# Substitutions in a minibinder against a gammaproteobacterial ATPase

The target is an ATPase from Gammaproteobacteria, possibly a single domain of it.

Target sequence: MEEKLRKFEQVKDVLEYSKDLHKALKELAEKMESQEQKAHVQLLLDYLKRHEDELADSLEKFEQGTQQHILDIWLPYPPDPKIEKKLQSLTVHSNMSMDEIVKIVMDFEDALIELYKESLNEIDDPHVQEVLQNLVQLEDMEKRRFAMNVARLQGI

Starting binder: SSSRYRKALERVLRVFLPEEEIEEFMRAARNGDREELVRILKKMKYAFELDPEEIETLVFLVAGVSENEGDPDAQLDMDEMFSEVMQ

This is the structural model for those sequences.
């Protein structure tokens, strides 16, 4: 007996999922640090941990600024768990390249943005659409910032 | 080593530009075509509201590609290119 009968989640659950994913990415970076890594990779991991913390905090502030009645709106489908399953299946090893780590992060950012965009296509409520559009913008801007900061680290 | 500037630049450009435009930009970098590079960077700056730090990063990477993969007689001056883009 479980929650099979409930097939919908609320807008607030999407925000919690997003925050949890960014915390999971931080935890992944910590796990990578527990292995022997090169100095430039360690600098990337230090940055990545801060970046993911800042994103989670930004999402929390965004949620706090969103009206409760919007947060309580029910969505037609729950989020696809594919992203969480991919995170859980990742193998962490010593001497990982910066390219490997950057690809992991960028792929998850893209998957999360795609999730929001897919949800936009299924929802007619304009207030929910605005929340999802703002989330896409937030994540896309942070993806830009991450890509630029990684480029600086690789140029060192 | 020389490939790291190319990889880094391509990765950043994929955030902003489709593949065809990335190929055009990389060709301009290898050719040392400063006028074309400044034109594209200004277009990106306006279209995406890039801040000076972002432009500095792109100019740094472009100069690296030009130096390592381009014509030695057509090398780019980072400070001049940055100044032109920011005008």
């Amino acid at each position: 007996m479980e929650e099979k009968l409930r097939k919908f989640e609320q807008v607030k659950d999407v925000l919690e999922y997003s925050k949890d994913l960014h915390k999971a990415l931080k935890e992944l970076a910590e796990k990578m640090e527990s292995q022997e890594q090169k100095a430039h990779v360690q600098l990337l991991l230090d940055y990545l941990k801060r970046h993911e913390d800042e994103l989670a905090d930004s999402l929390e502030k965004f949620e706090q600024g969103t009206q409760q009645h919007i947060l309580d709106i029910w969505l037609p489908y729950p989020p696809d768990p594919k992203i969480e399953k991919k995170l859980q299946s990742l193998t962490v090893h010593s001497n990982m390249s910066m390219d490997e780590i950057v690809k992991i992060v960028m792929d998850f950012e893209d998957a999360l943005i795609e999730l929001y965009k897919e949800s936009l296509n299924e929802i007619d409520d304009p207030h929910v659409q605005e929340v999802l559009q703002n989330l896409v913008q937030l994540e896309d801007m942070e993806k830009r910032r991450f890509a630029m900061n990684v480029a600086r680290l690789q140029g060192i | 080593s020389s490939s790291r500037y190319r990889k880094a630049l391509e990765r950043v450009l994929r955030v902003f530009l489709p593949e065809e435009e990335i190929e055009e930009f990389m060709r301009a970098a290898r050719n040392g075509d400063r006028e074309e590079l400044v034109r594209i960077l200004k277009k990106m700056k306006y279209a995406f509201e890039l801040d000076p730090e972002e432009i500095e990063t792109l100019v740094f990477l472009v100069a690296g590609v030009s130096e390592n993969e381009g014509d030695p007689d057509a090398q780019l001056d980072m400070d001049e290119m940055f100044s032109e883009v920011m005008q």

All structures and changes in binding described here are computed, and none is measured.

## 1. F16->E and T57->Y

Binder F16 lies in helix 1 and T57 in helix 4. Neither has known contacts, because the starting design cannot be placed reliably on the target. The double change seems to hurt predicted binding. The variant has no dependable placement either, so contacts cannot explain the decline. The starting design remains the template, the best design so far, on which each variant is built.

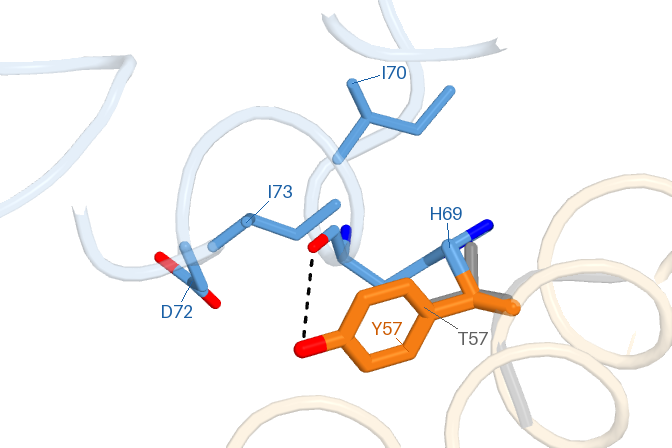
Binder T57->Y near target H69, I70, D72 and I73, with the old binder overlaid on the new pose, the old side chain gray, the new one orange and target residues blue. These views use one predicted model apiece and draw its polar contacts as dashes; the text follows the consensus of the predictions, so the two can differ.

## 2. A8->I

The binder is altered by A8->I in helix 1, where the alanine has no assignable partner. Its predicted grip is greatly tightened. The binder now takes a defined position, with I8 against target A151 and Q154. The larger, branched side chain probably fills space over the small A151 that alanine leaves empty. This variant becomes the template.

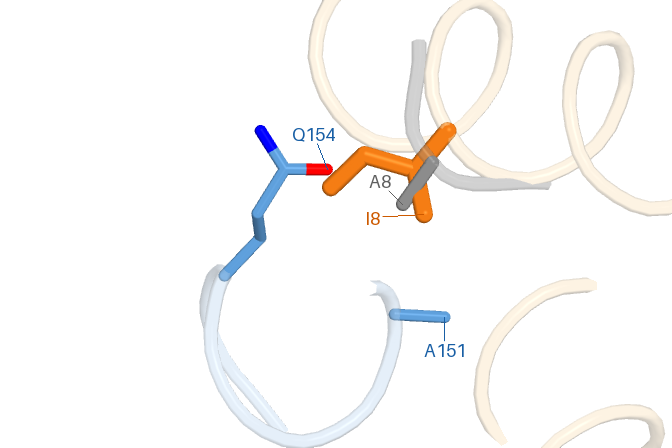
Binder A8->I beside target A151 and Q154.

## 3. E53->D

Consider E53->D in binder helix 4, where the glutamate rests against target R152 and forms a salt bridge with it. Predicted affinity is neither clearly raised nor lowered. The shorter aspartate only grazes R152, while binder T57 gains contact with target A151. Either the bridge is worth little or the new packing offsets its loss. The template keeps E53.

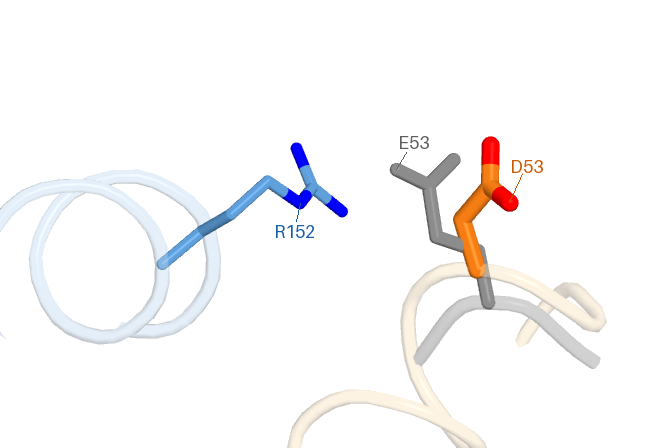
Binder E53->D with target R152.

## 4. F60->E

Binder F60, in helix 4, leans on target I156. F60->E is predicted to impair binding. The glutamate finds no lasting partner, and binder V15 loses target A147, although binder V12 picks up M148. A carboxylate is likely a poor replacement for a ring covering a nonpolar surface. F60 stays.

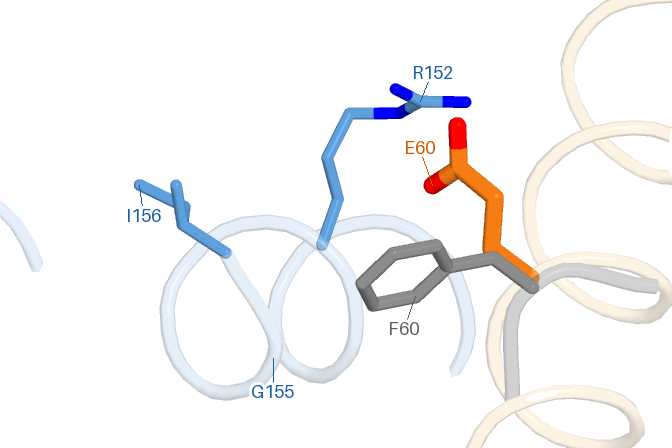
Binder F60->E near target R152, G155 and I156.

## 5. K7->H and R11->H

Both positions are in binder helix 1. K7 has no stable contact, whereas R11 forms a salt bridge with target D99, lies against V102 and hydrogen-bonds to Q154. The model suggests that the pair leaves affinity far lower than before. The binder loses its defined placement. Histidine is shorter than arginine and mostly neutral, so the loss of R11 is the likelier cause, though it is not tested alone. Neither substitution is kept.

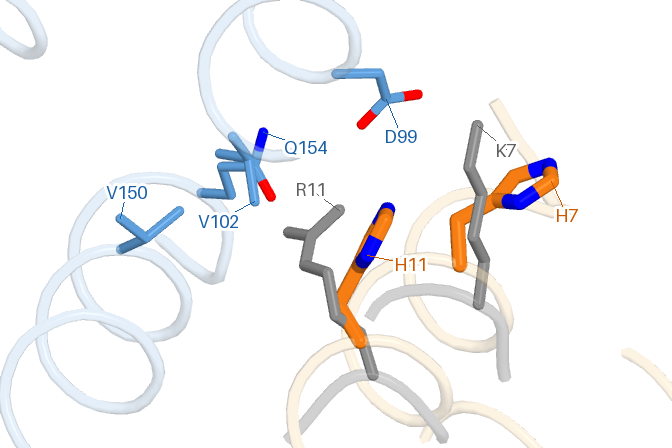
Binder R11->H and K7->H with target D99, V102, V150 and Q154.

## 6. T57->R and F60->M

In binder helix 4, T57 touches target M148 and I156, and F60 also touches I156. This variant is expected to bind much more weakly than the template. No reliable pose emerges. Arginine would bring positive charge close to target R152, and methionine lacks the flat ring of F60, so either could be responsible. The template is unchanged.

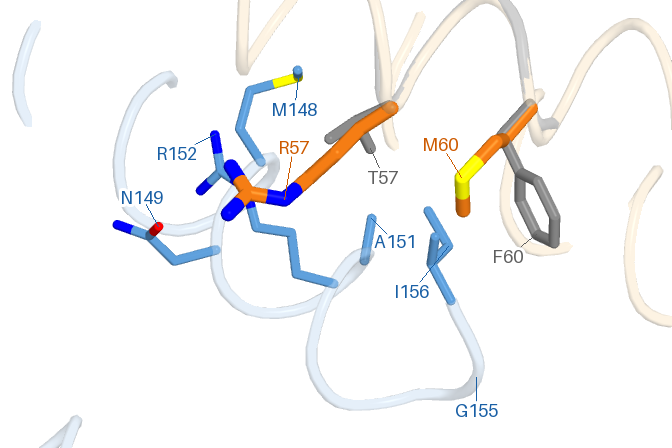
Binder T57->R and F60->M, overlaid on the earlier pose, near target M148, A151, R152 and I156.

## 7. I8->H and E54->L

Binder I8 sits against target A151 and Q154, and E54, in helix 4, against M148. The change seems to hurt predicted binding badly. The binder's position becomes uncertain. A polar ring may fit poorly where isoleucine sat, and leucine removes an acid near the target's arginines, but the two effects cannot be separated. Both substitutions are dropped.

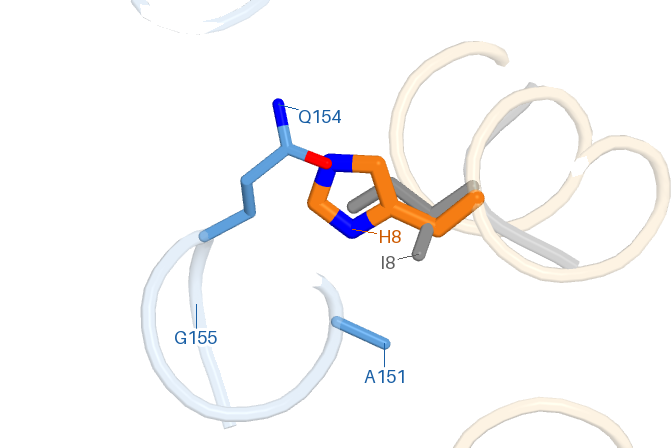
Binder I8->H, overlaid on the earlier pose, with target A151, Q154 and G155.

## 8. Y5->H and E54->D

The binder is altered at Y5, a helix 1 residue with no steady partner, and at E54, which touches target M148. Its modelled grip is tightened. D54 keeps M148 and adds a salt bridge to target R145, and binder T57 gains A151. H5 stays out of contact. The shorter acid plausibly positions its charge better, although a contribution from H5 cannot be excluded. Both substitutions enter the template.

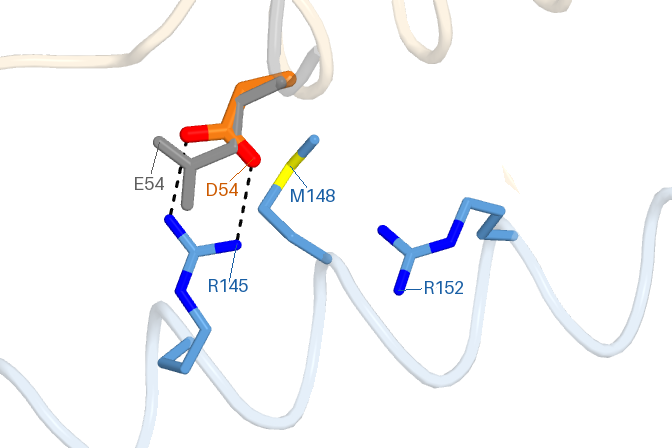
Binder E54->D with target R145, M148 and R152.

## 9. T57->L

Consider T57->L, at a binder position that now contacts target M148 and A151. Predicted affinity is about the same as the template's. Leucine keeps A151 and trades M148 for R152, while binder E53 loses both its packing and its salt bridge with R152. A medium-sized aliphatic residue appears to be tolerated, but it rearranges contacts without a net gain. T57 is retained.

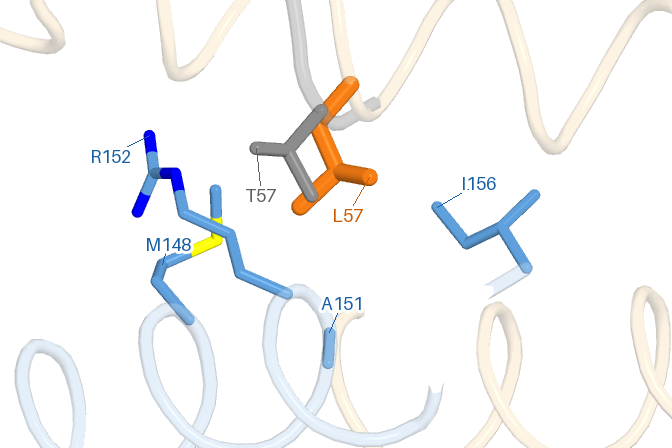
Binder T57->L among target M148, A151, R152 and I156.

## 10. R4->F, I8->L and L58->Y

In binder helix 1, R4 hydrogen-bonds to the backbone of target Q154, and I8 meets A151 and Q154. L58, in helix 4, rests on M148. Together the substitutions are predicted to impair binding severely. The variant cannot be placed with confidence. Phenylalanine cannot make the R4 hydrogen bond, leucine branches differently from isoleucine, and tyrosine may crowd M148. None can be singled out, and none is kept.

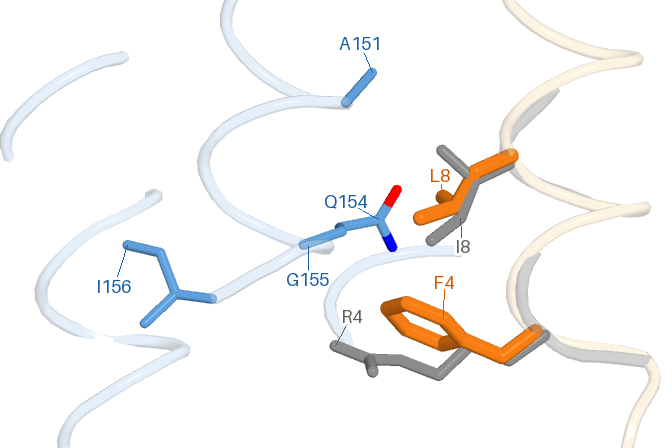
Binder I8->L and R4->F, overlaid on the earlier pose, near target A151, Q154, G155 and I156.

## 11. M78->E

Binder M78 lies in helix 5 and makes no sustained contact with the target. The model suggests that M78->E leaves affinity lower than before. E78 does not engage the target either, yet binder E53 loses its hold on R152. That loss is tolerated in variants 3 and 9, so the contacts do not explain this result. M78 stays.

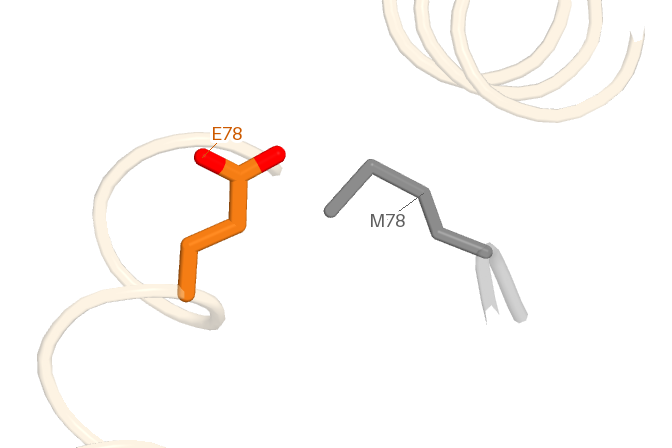
Binder M78->E, with the old binder overlaid on the new pose and no target residue close enough to draw.

## 12. F48->Q and T57->W

Binder F48, in helix 3, lies against target R144, and T57 against M148 and A151. This variant is predicted to show far weaker binding than the template. It has no trustworthy pose. Glutamine gives up an aromatic face suited to an arginine side chain, and tryptophan may be too large for a site that accepts threonine or leucine. Either could account for the drop, and the template stands.

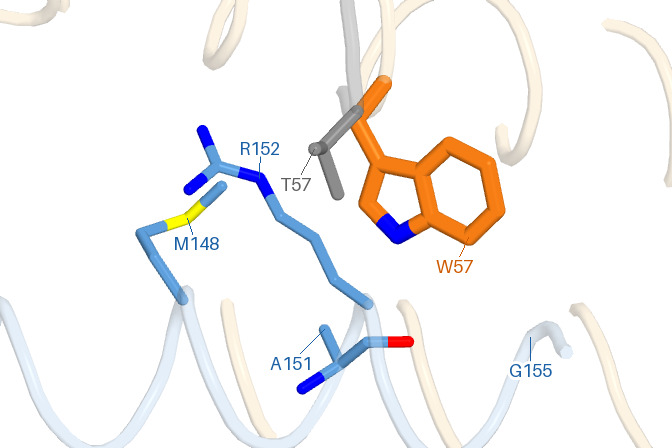
Binder T57->W with target M148, A151, R152 and G155.

## 13. D54->T and L58->Y

Binder D54 forms a salt bridge with target R145, and both it and L58 touch M148. The change seems to hurt predicted binding greatly. The defined pose is lost. Threonine cannot supply the charge for the bridge, and tyrosine adds bulk at M148. L58->Y also appears in variant 10, which makes it suspect, but it is never tested alone. Neither substitution is carried forward.

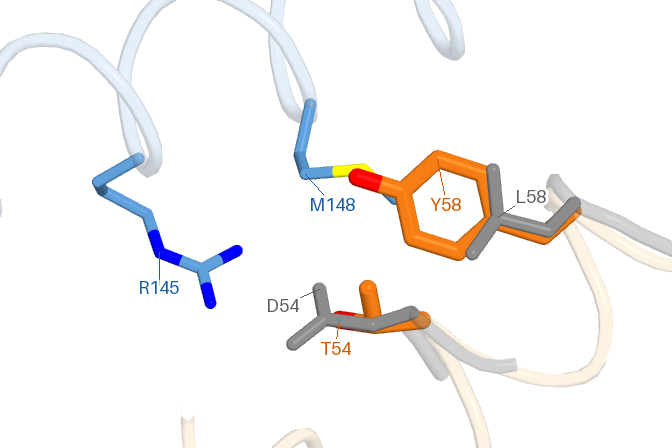
Binder D54->T and L58->Y, overlaid on the earlier pose, with target R145 and M148.

## 14. V15->W and L58->V

The binder is altered at V15, in helix 1, which nestles against target K143, R144 and A147, and at L58, which touches M148. Its predicted grip is greatly loosened. W15 contacts M106, K143 and A147 and makes a backbone hydrogen bond with R144, while V58 still meets M148. Elsewhere, binder V12 gains A151 and E53 a backbone hydrogen bond with R152, but R11 loses V102 and T57 loses A151.

The bulky indole may shift the binder off its better fit, or valine may cover M148 less well. Evidently, new contacts need not mean stronger predicted binding. The template is unchanged.

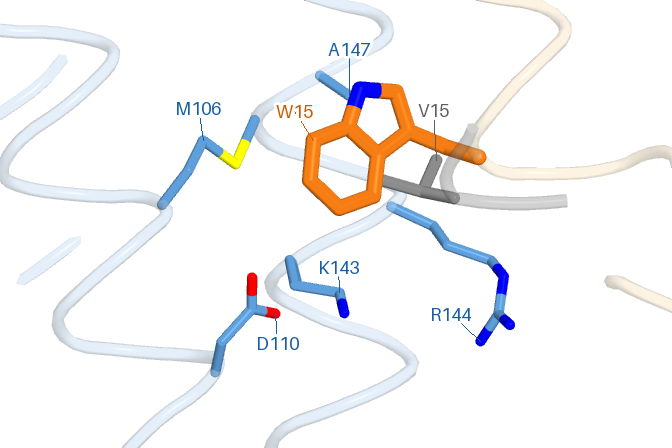
Binder V15->W with target M106, D110, K143, R144 and A147.

## 15. K7->R, E53->D and D71->E

Consider these substitutions together. Binder K7 and the loop residue D71 have no steady partners, while E53 touches target R152 and forms a salt bridge with it. Relative to the template, predicted affinity is raised. R7 forms a salt bridge with target D99, D53 only brushes R152, and E71 makes no lasting contact. Since E53->D alone changes little in variant 3, the longer reach of R7 is the most plausible source of the gain, though it is not isolated. All three enter the template.

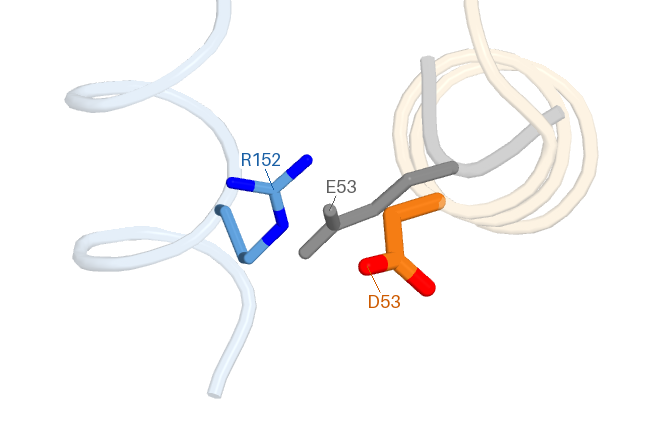
Binder E53->D beside target R152.

## What this target wants from a binder

The best design is variant 15, which carries Y5->H, K7->R, A8->I, E53->D, E54->D and D71->E. It is predicted to bind far better than the starting design, through a confidently modelled interface.

Final binder: SSSRHRRILERVLRVFLPEEEIEEFMRAARNGDREELVRILKKMKYAFELDPDDIETLVFLVAGVSENEGEPDAQLDMDEMFSEVMQ

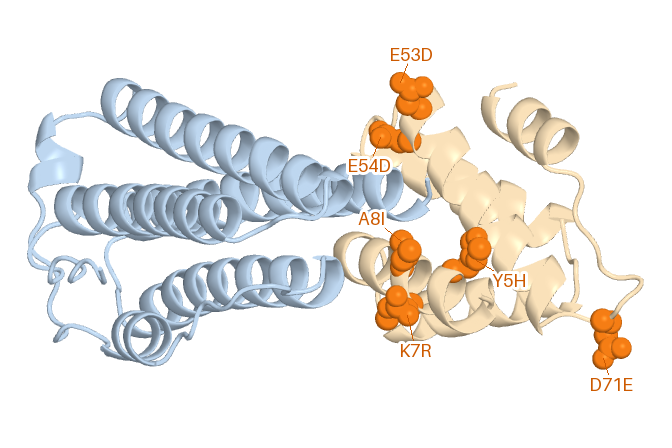
The final complex, with the target pale blue, the binder pale orange and side chains that differ from the start as orange spheres.

The predictions favor a nonpolar center over target A147, M148 and A151, flanked by complementary charges. In binder helix 1, the best-supported choice is isoleucine at position 8, against A151 and Q154. Arginines at 7 and 11 pair with target D99, with R11 also reaching V102, M106 and Q154, and R4 hydrogen-bonds to the Q154 backbone. A compact V15 fits against K143, R144 and A147. Aromatic F16 covers R144 and M148, joined at R144 by F48 from helix 3.

In binder helix 4, the predictions favor a short acid at 54, which bridges target R145 and R152 in the final model. Position 57 accepts threonine or leucine, L58 covers M148, and F60 ends up against G155. The salt bridge from position 53 appears dispensable.

Glutamate at binder position 60 is disfavored, as is glutamate at 78, away from the interface. The predictions also argue against bulky residues at 15, 57 and 58 and against giving up I8, R11, F48 or the acid at 54, though that evidence comes from combined substitutions and is less certain.